# An antibody Fv against an AraC family regulator

The surface this antibody covers is built from several helices and the loops beside them, mixing aromatic and aliphatic side chains with exposed charges. It belongs to the 4-hydroxyphenylacetate 3-monooxygenase operon regulatory protein, an AraC family transcriptional regulator from Paraglaciecola polaris.

Target: MKKNETFEQFRQLIEHHYIEHWSVSDYASQIGMTESKLYALCKKMTDQTPSKIIQQRLLIEAKRNLVYTIKPINVIAYELGFQDPAYFSRFFNQQTGISARDFRRRHQV

Starting Fv: VH: QVQLQQSGAELVRPGTSVKISCKASGYSLTRYILGWVKQRPGHGLEWIGDIDTSLGLTNYNEKFKGKATLTADTSSSTAYMQLSSLTSEDSAVYFCATRNRTTIYWGQGTTLTVSS VL: DIQMTQSSSSFSVSLGDRTTITCKASEDIYNEVAWFQQKPGNAPRLLISGGSKLQTGVPSRFSGSGSGKDYTLSITSLQTEDVATYYCQQKFEMPLTFGGGTKLEIK

In silico complex, binder last:
Amino acid sequence: MKKNETFEQFRQLIEHHYIEHWSVSDYASQIGMTESKLYALCKKMTDQTPSKIIQQRLLIEAKRNLVYTIKPINVIAYELGFQDPAYFSRFFNQQTGISARDFRRRHQV
Amino acid sequence: QVQLQQSGAELVRPGTSVKISCKASGYSLTRYILGWVKQRPGHGLEWIGDIDTSLGLTNYNEKFKGKATLTADTSSSTAYMQLSSLTSEDSAVYFCATRNRTTIYWGQGTTLTVSS
Amino acid sequence: DIQMTQSSSSFSVSLGDRTTITCKASEDIYNEVAWFQQKPGNAPRLLISGGSKLQTGVPSRFSGSGSGKDYTLSITSLQTEDVATYYCQQKFEMPLTFGGGTKLEIK
């Protein structure tokens, strides 16, 4: 099976399931490969781990909501599959180095 | 149904370490956040931290950084909390807890006694 | 850190009466508050989430309300099984923090 086709299958699964917070194990199982093989594939194709690719998709959607909507941050958190806003805020700060509130304030139109 | 079974009571000496386990049945650790809470006699509840194995994140209350180390073994559905450099202030009941969007499931608690 | 303050550590209340337990956050938490009941020897039990969402299996005599920094748990028609310690918890920002607890006793 070609690596490009398998990697695209992984990206398609992320697009459908990133809000459900699937683990790397869940994606690997759905593709029919081990986590180790999925890791090697992602490193070869993008120089990133599968976990990082999944996190980036969630982060992109978080940024879109913060910039292009007026939704309260707790609503964004729940829509993105976080159980509580505290987890979303921690995730966002860890990924970007700034708070979701400050990010919105900086980029608000 | 979801059940969380914690390891048994521990009596240990100051300066040592202990590892408390929390085994889940009836759900997958890969999709839920599992947290740890401390309760000392006559005191309230303190959140220690939690582990989110799906996003690969571990969150600590700053008060417990360096004291507590949270890990999980998803293949055995077991979460662990290691407490290091034990003092009498670490004597408490420790709960693990996990939740879905509608409810919270708690372990039965693990009593830790640190005594010289 | 967001501090949660329960100003009363204990209440003595008559059976059948209405009781209100209060919790004040040090910052706005936008109804991201949970209320827990704990009886001696047991793990805490979730009663209310999101400030006012009653959990499955919790009697309707329990209700939650509030906004901004000020939140309340109300118990109408107090029953003997309601004797417990009640904690609020904010889930808006890490670290997650609990109030100090309010012990409810029967007169």
């Amino acid at each position: 099976m070609k690596k490009n086709e398998t990697f695209e299958q992984f990206r398609q699964l992320i697009e459908h399931h990133y809000i459900e917070h699937w683990s790397v194990s869940d994606y690997a199982s759905q593709i029919g490969m081990t986590e180790s093989k999925l890791y090697a594939l992602c490193k070869k194709m993008t120089d990133q781990t599968p976990s990082k690719i999944i996190q980036q998709r969630l982060l992109i959607e978080a940024k879109r909501n913060l910039v292009y909507t007026i939704k309260p941050i707790n609503v964004i958190a729940y829509e993105l599959g976080f159980q509580d806003p505290a987890y979303f805020s921690r995730f966002f700060n860890q990924q970007t180095g700034i708070s979701a509130r400050d990010f919105r304030r900086r980029h608000q139109v | 149904q979801v059940q969380l079974q914690q390891s048994g009571a521990e009596l240990v000496r100051p300066g040592t370490s202990v590892k408390i386990s929390c085994k889940a049945s009836g759900y997958s650790l890969t999709r839920y956040i599992l947290g740890w809470v401390k309760q000392r006699p006559g005191h309230g509840l303190e959140w220690i931290g939690d582990i989110d194995t799906s996003l690969g994140l571990t969150n600590y209350n700053e008060k417990f950084k360096g004291k507590a180390t949270l890990t999980a073994d998803t293949s055995s559905s077991t979460a662990y909390m290691q407490l290091s450099s034990l003092t009498s202030e670490d004597s408490a009941v420790y709960f693990c807890a996990t939740r879905n969007r509608t409810t919270i499931y708690w372990g039965q608690g693990t009593t830790l006694t640190v005594s010289s | 850190d967001i501090q949660m303050t329960q100003s009363s550590s204990s209440f003595s209340v008559s059976l059948g009466d209405r009781t209100t337990i209060t919790c004040k956050a040090s910052e706005d938490i936008y109804n991201e508050v949970a209320w827990f009941q704990q009886k001696p020897g047991n793990a805490p039990r979730l009663l209310i989430s999101g400030g006012s969402k009653l959990q499955t299996g919790v009697p309707s005599r329990f209700s939650g309300s509030g906004s901004g920094k000020d939140y309340t748990l109300s118990i109408t028609s107090l029953q003997t099984e309601d004797v417990a310690t009640y904690y609020c918890q904010q889930k808006f920002e890490m670290p997650l923090t609990f109030g100090g607890g309010t012990k409810l006793e029967i007169k």

All structures and binding outcomes here are predictions, untested by experiment. H: and L: mark the antibody's heavy and light chains, and unprefixed residues are the target's. Numbering is sequential along each chain. Each variant is built on, and compared with, the template: the best design so far.

## The heavy chain around Asp84 and Tyr87

The first variant is H:p.Thr30Ser/H:p.Arg31Tyr/H:p.Asp50Thr/H:p.Arg99Leu. H:Thr30 grazes Ser23 and Asp26, H:Asp50 hydrogen-bonds to Tyr87, and H:Arg31 and H:Arg99 form salt bridges with Asp26 and Asp84, respectively. Predicted binding is greatly reduced, and no reliable pose emerges. Removing both salt bridges and a hydrogen bond is a plausible cause.

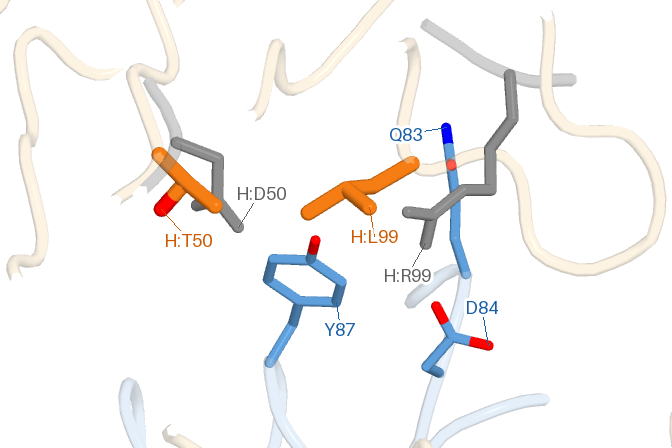
H:p.Arg99Leu/H:p.Asp50Thr overlaid on the template's pose, with old side chains gray, new ones orange, and target Gln83, Asp84 and Tyr87 blue. Here and below, any dashes link polar atoms that lie close in one sampled model; only those that persist from model to model count as bonds in the text.

H:p.Thr30Ala/H:p.Asp50Lys/H:p.Ser54Arg/L:p.Lys91Arg revisits two of those sites, along with H:Ser54, which bonds to the His21 backbone, and L:Lys91, which pairs with Asp84. The result is a large predicted loss. The Fv cannot be placed with confidence, perhaps because the long basic side chains crowd the interface.

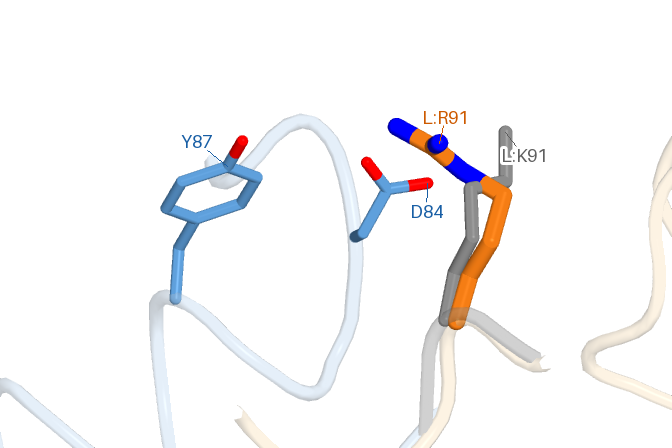
L:p.Lys91Arg near Asp84 and Tyr87, overlaid on the template's pose.

In H:p.Tyr32Thr/H:p.Asp50Met, the outgoing tyrosine brushes Gln83 and the aspartate is Tyr87's partner. Predicted binding falls sharply, leaving no dependable pose. All three replacements of H:Asp50 accompany losses, which suggests it matters, though none is tested alone.

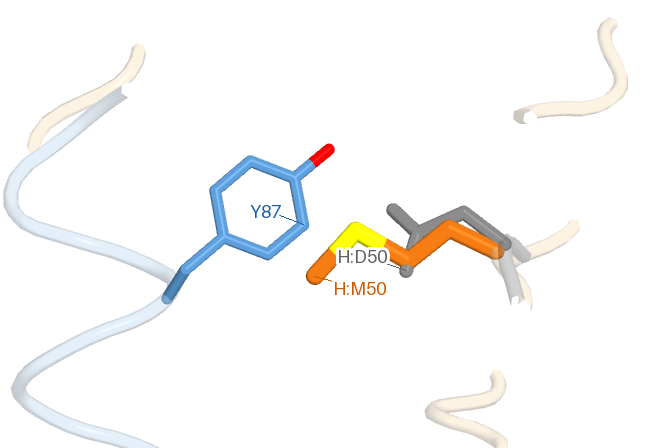
H:p.Asp50Met beside Tyr87, overlaid on the template's pose.

## The flanks at Asn74 and Gln55

H:p.Ile33Val/L:p.Glu32Asp shortens two side chains. H:Ile33 rests against Gln83 and Tyr87, while L:Glu32 hydrogen-bonds to Asn74 and Tyr78. A large predicted loss follows, with the pose uncertain. Both swaps preserve chemical character, so reach may matter at one site or both.

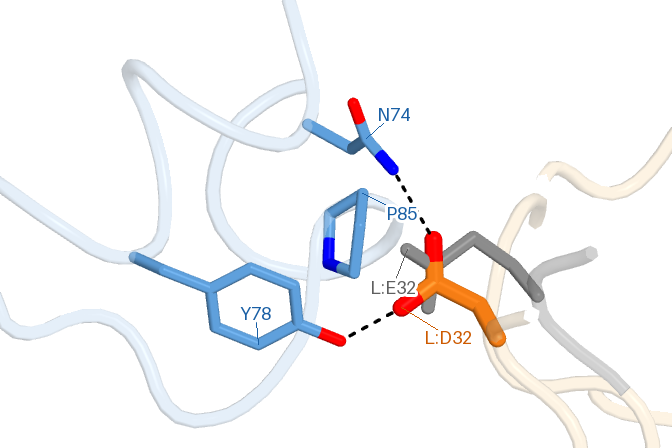
L:p.Glu32Asp with Asn74, Tyr78 and Pro85.

H:p.Ser28Thr/H:p.Gly56Asp changes two residues that make no consistent contact with the target. Predicted binding is improved, and this becomes the template. H:Asp56 lightly touches Ser51 and Gln55, H:Thr28 stays clear, and H:Thr30 settles against Ser23. These modest contacts do not readily explain the gain.

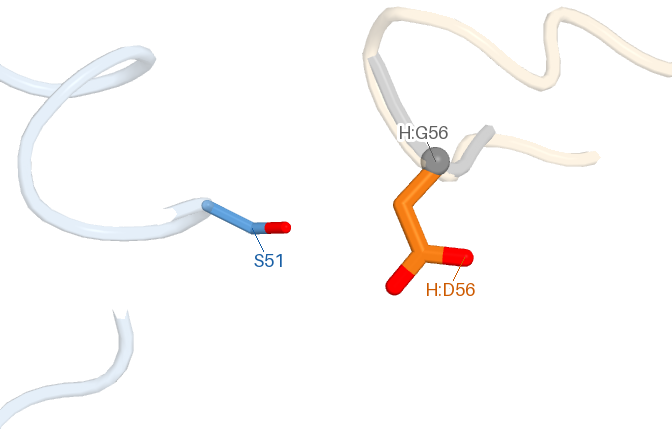
H:p.Gly56Asp near Ser51.

The single swap L:p.Phe92Trp enlarges a CDR-L3 residue whose backbone hydrogen-bonds to that of Ala86. It brings a predicted gain and is carried forward. Tryptophan keeps that bond and lies against Asn74 and Pro85, so its broader ring probably covers this patch more fully.

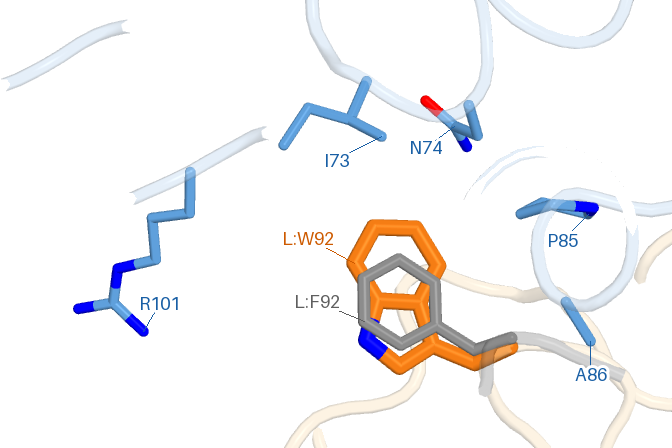
L:p.Phe92Trp among Ile73, Asn74, Pro85, Ala86 and Arg101.

H:p.Arg31Ser/L:p.Trp92Glu replaces that tryptophan along with H:Arg31, which in this template contacts His21, Trp22 and the Glu20 backbone. Predicted binding is much reduced. H:Ser31 only brushes Gln83, and L:Glu92 skims Pro85, Ala86 and Arg101 without the backbone bond. Lost packing on both flanks is a likely reason.

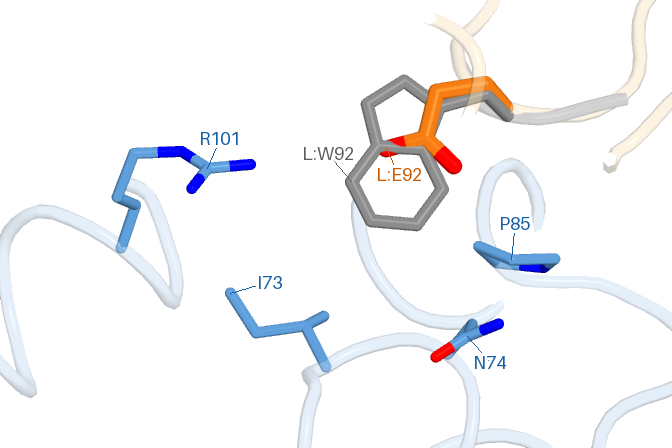
L:p.Trp92Glu with Ile73, Asn74, Pro85 and Arg101.

## From Tyr78 to Ala86

Next comes H:p.Arg101Leu/L:p.Glu93Ala. H:Arg101 hydrogen-bonds to the Tyr78 backbone, whereas L:Glu93 merely grazes Ala86. The predicted loss is large, and no trustworthy pose is found. Leucine's side chain cannot donate a hydrogen bond, which may contribute, but the two swaps cannot be separated.

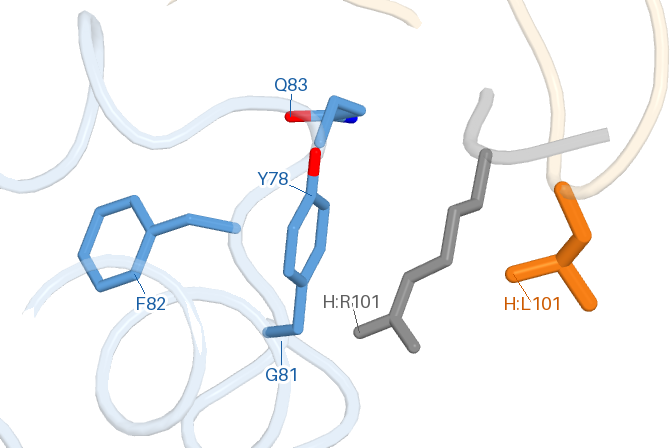
H:p.Arg101Leu near Tyr78, Gly81, Phe82 and Gln83, overlaid on the template's pose.

H:p.Arg99Glu/L:p.Glu32Ile alters Asp84's salt-bridge partner and the glutamate that bonds to Asn74 and Tyr78. Predicted binding is reduced. H:Glu99 makes a backbone hydrogen bond to Gln83 but puts negative charge beside Asp84, and L:Ile32 retains only packing against Pro85. Repulsion and missing polar bonds probably outweigh the removal of L:Glu32's own charge near Asp84.

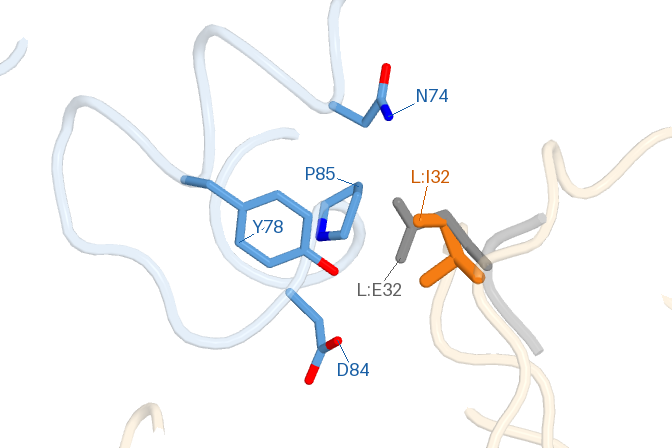
L:p.Glu32Ile with Asn74, Tyr78, Asp84 and Pro85.

H:p.Ser54Asn/H:p.Arg99Lys/L:p.Lys91Asp/L:p.Leu96Phe changes the serine at His21, both basic residues at Asp84, and a leucine skimming Ala86 and Tyr87. Together they give a large predicted loss. H:Asn54 keeps the His21 bond, H:Lys99 keeps the salt bridge, and L:Phe96 packs more closely. However, L:Asp91 now faces Asp84, and the bonds from L:Glu32 to Asn74 and L:Trp92 to Ala86 vanish. Charge repulsion may be unsettling the light chain.

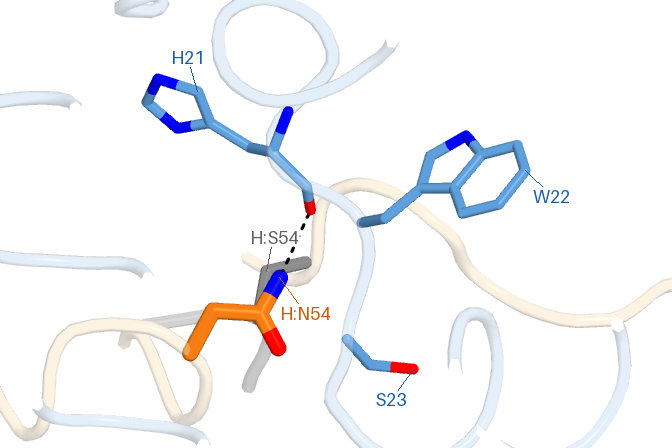
H:p.Ser54Asn beside His21, Trp22 and Ser23.

## The His21 loop and the periphery

In H:p.Thr30Ala/H:p.Ser54Gly/H:p.Asn59Ser/L:p.Leu96Ile, only the outgoing serine has a firm contact, with His21. H:Thr30 brushes Asp26, while H:Asn59 and L:Leu96 sit loosely around Tyr87. Predicted binding drops steeply. H:Ser59 gains packing against Arg90, but H:Ala30, H:Gly54 and L:Ile96 make only glancing contacts. The missing hydrogen bond to His21 could be part of the cost.

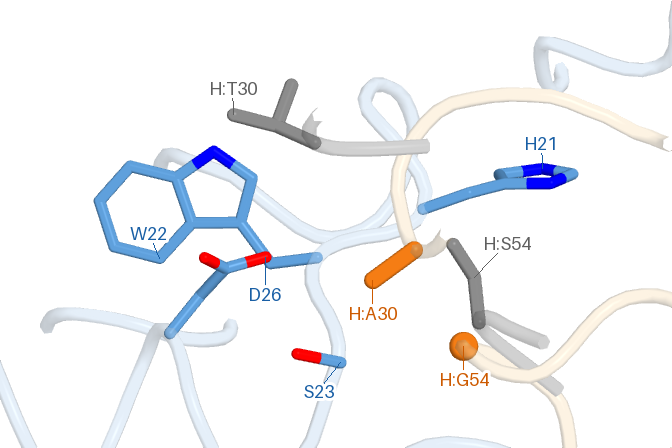
H:p.Ser54Gly/H:p.Thr30Ala with His21, Trp22, Ser23 and Asp26.

L:p.Gly51Ala adds a methyl group at a CDR-L2 position with no lasting target contact. Predicted binding is essentially unchanged, and the template keeps its glycine. The alanine does not engage the target either, presumably why it matters so little.

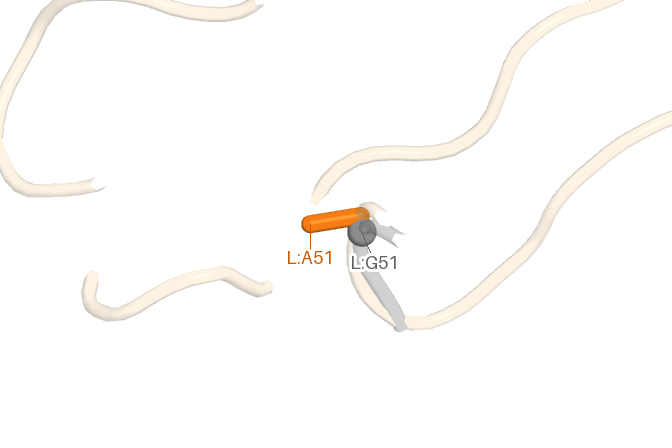
L:p.Gly51Ala, with no target residue near enough to show.

H:p.Arg31Asn/H:p.Leu55Glu/H:p.Leu57His/L:p.Tyr30Ser includes H:Leu55, which nestles against Leu58 and Phe82 and bonds to Gln55 through its backbone. H:Arg31 lies on the His21 loop, H:Leu57 grazes Gln55, Phe91 and Gln94, and L:Tyr30 grazes Asn74. There is a large predicted loss. The pose shifts, H:Glu55 ends up against Ser23, H:His57 is out of contact, and H:Ser54 lets go of His21. A carboxylate is probably a poor match for the leucine's hydrophobic patch.

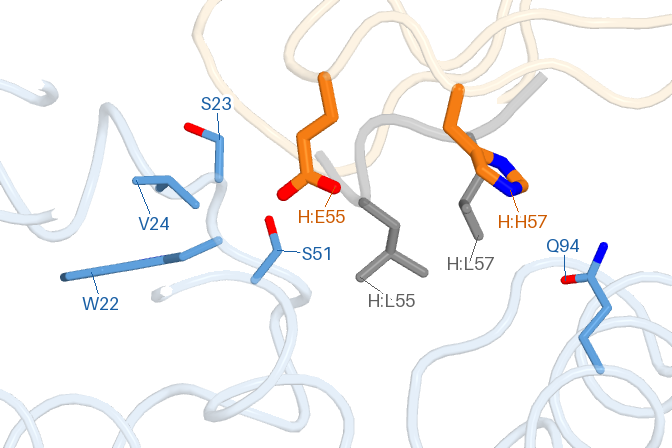
H:p.Leu55Glu/H:p.Leu57His with Trp22, Ser23, Val24, Ser51 and Gln94, the template overlaid on the new pose.

H:p.Thr30Ile/H:p.Arg31Lys/H:p.Leu57Glu/L:p.Lys91Ala replaces the lightly engaged H:Thr30 and H:Leu57, the arginine on the His21 loop, and the lysine against Asp84. Predicted binding is strongly reduced. L:Ala91 preserves the lysine's contacts and H:Glu57 stays peripheral, but H:Ile30 disengages, H:Lys31 only skims Trp22 and Asp26, and H:Leu55 leaves Leu58. The trouble may therefore lie with the heavy chain.

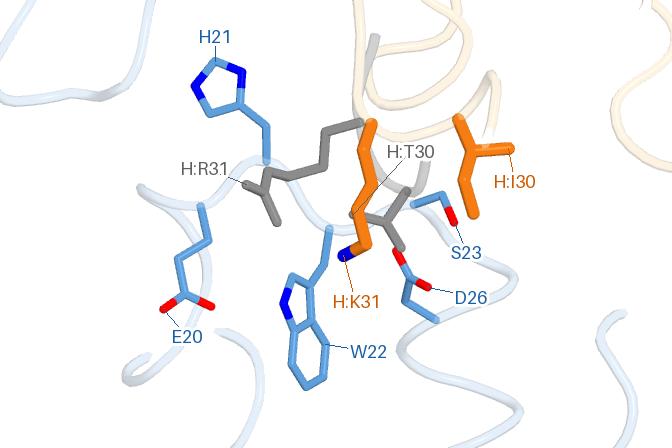
H:p.Arg31Lys/H:p.Thr30Ile near Glu20, His21, Trp22, Ser23 and Asp26.

## The CDR3 loops and their neighbours

H:p.Arg99Pro/H:p.Arg101Ser exchanges the CDR-H3 arginines that hold Asp84 and the Tyr78 backbone. The predicted loss is large, with no convincing pose. Neither replacement offers arginine's charge or reach, and proline may also distort the loop.

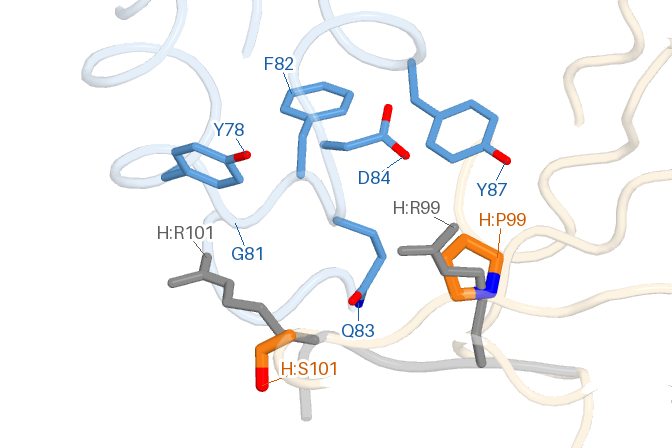
H:p.Arg101Ser/H:p.Arg99Pro with Tyr78, Gln83, Asp84 and Tyr87.

H:p.Ile33Leu/H:p.Ile104Glu/L:p.Glu93Asp/L:p.Met94Ser spans both chains. H:Ile33 contacts Gln83 and Tyr87, H:Ile104 has no regular partner, L:Glu93 brushes Ala86, and L:Met94 lies across Ala86, Tyr87 and Arg90. Predicted binding is improved, and all four swaps enter the template.

L:Ser94 still packs against Ala86 and Arg90 and adds a hydrogen bond to the latter. H:Leu33 keeps the isoleucine's partners, L:Asp93 lightly touches Ala86, Ser89 and Arg101, and H:Glu104 stays clear. Elsewhere, H:Asp52 takes over Tyr87 from H:Asp50, and H:Leu57 meets Gln55. A small hydroxyl side chain may suit Arg90 and let the heavy chain resettle, though no swap can be credited individually.

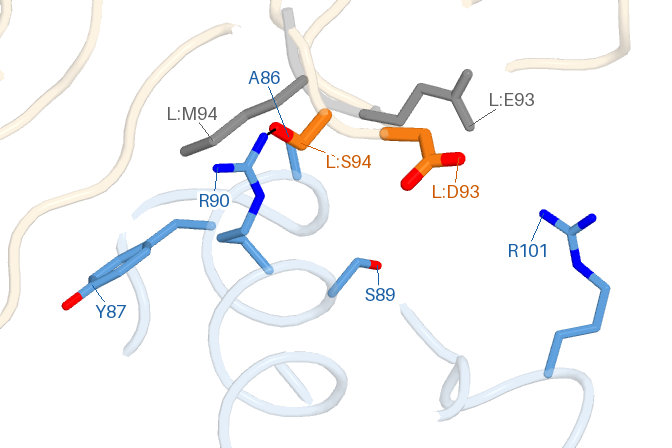
L:p.Met94Ser/L:p.Glu93Asp with Ala86, Tyr87, Ser89, Arg90 and Arg101.

H:p.Leu29Phe/H:p.Leu33Ile/L:p.Trp92Tyr/L:p.Asp93Gln changes the noncontacting H:Leu29, the leucine at Gln83 and Tyr87, the tryptophan at Asn74 and Pro85, and the aspartate near Arg101. The outcome is a large predicted loss. The swapped positions keep nearly the same contacts, so these explain little. Farther away, H:Asn59 loses Tyr87 and Gln94, and H:Tyr60 loses its backbone bond to Arg90, hinting at an indirect effect.

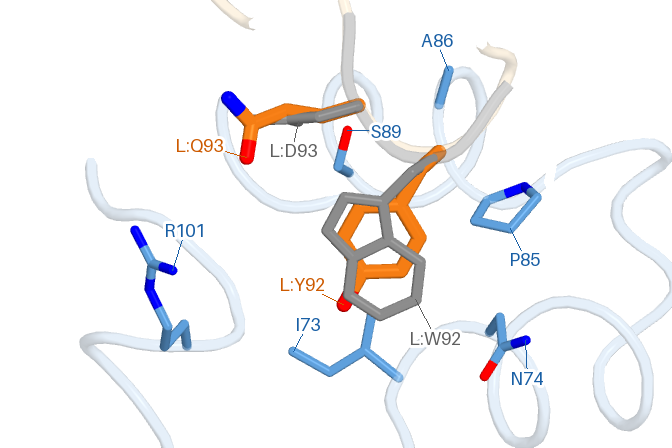
L:p.Trp92Tyr/L:p.Asp93Gln with Asn74, Pro85, Ala86, Ser89 and Arg101.

H:p.Arg31Ser/H:p.Leu33Asp/L:p.Glu32Gly/L:p.Gly51Ala combines the earlier CDR-L2 swap with three at the interface. H:Arg31 here pairs with Asp26, H:Leu33 rests on Gln83 and Tyr87, and L:Glu32 bonds to Asn74 and Tyr78. Predicted binding is severely reduced, and the pose is unresolved. Since the alanine was neutral in an earlier template, the other three swaps are likelier causes.

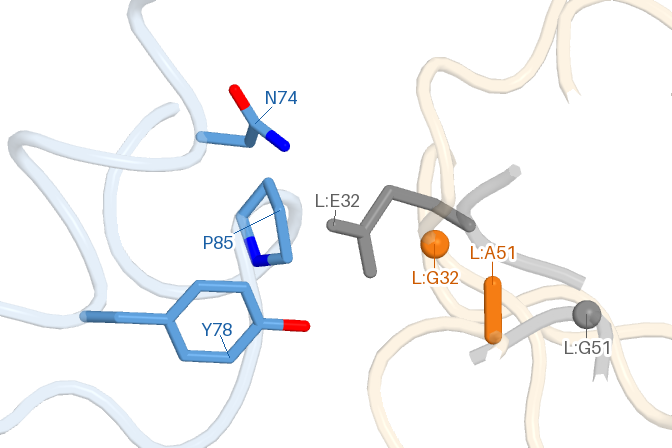
L:p.Glu32Gly/L:p.Gly51Ala with Asn74, Tyr78 and Pro85.

## The whole interface

The best design carries H:p.Ser28Thr/H:p.Ile33Leu/H:p.Gly56Asp/H:p.Ile104Glu and L:p.Phe92Trp/L:p.Glu93Asp/L:p.Met94Ser. It shows a large predicted gain over the start, with a confidently modelled interface.

Final Fv: VH: QVQLQQSGAELVRPGTSVKISCKASGYTLTRYLLGWVKQRPGHGLEWIGDIDTSLDLTNYNEKFKGKATLTADTSSSTAYMQLSSLTSEDSAVYFCATRNRTTEYWGQGTTLTVSS VL: DIQMTQSSSSFSVSLGDRTTITCKASEDIYNEVAWFQQKPGNAPRLLISGGSKLQTGVPSRFSGSGSGKDYTLSITSLQTEDVATYYCQQKWDSPLTFGGGTKLEIK

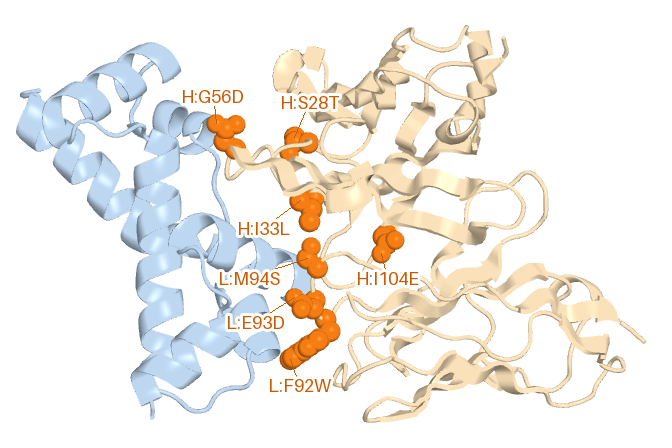
The final complex, with the target pale blue, the Fv pale orange, and side chains that differ from the start as orange spheres.

On the light chain, the predictions favor a broad aromatic, L:Trp92, over Asn74 and Pro85, the only gain traced to a single swap. The other preferences are inferred from combined swaps and contacts: the reach of L:Glu32 toward Asn74 and Tyr78, backbone bonds from L:Lys91 and L:Trp92 to Ala86, and a small polar L:Ser94 at Arg90.

On the heavy chain, they favor long basic side chains, with H:Arg31 at Asp26, H:Arg99 at Asp84 and H:Arg101 at Tyr78. Hydrophobic H:Leu33 covers Tyr87, and H:Leu55 covers Leu58 and Phe82. Polar H:Asp52, H:Ser54 and H:Asn59 supply hydrogen bonds to Tyr87, His21 and Gln94, respectively.

The predictions argue against adding acids beside Asp84, putting charges in the hydrophobic contacts, replacing H:Asp50, or shortening side chains that already reach a polar partner.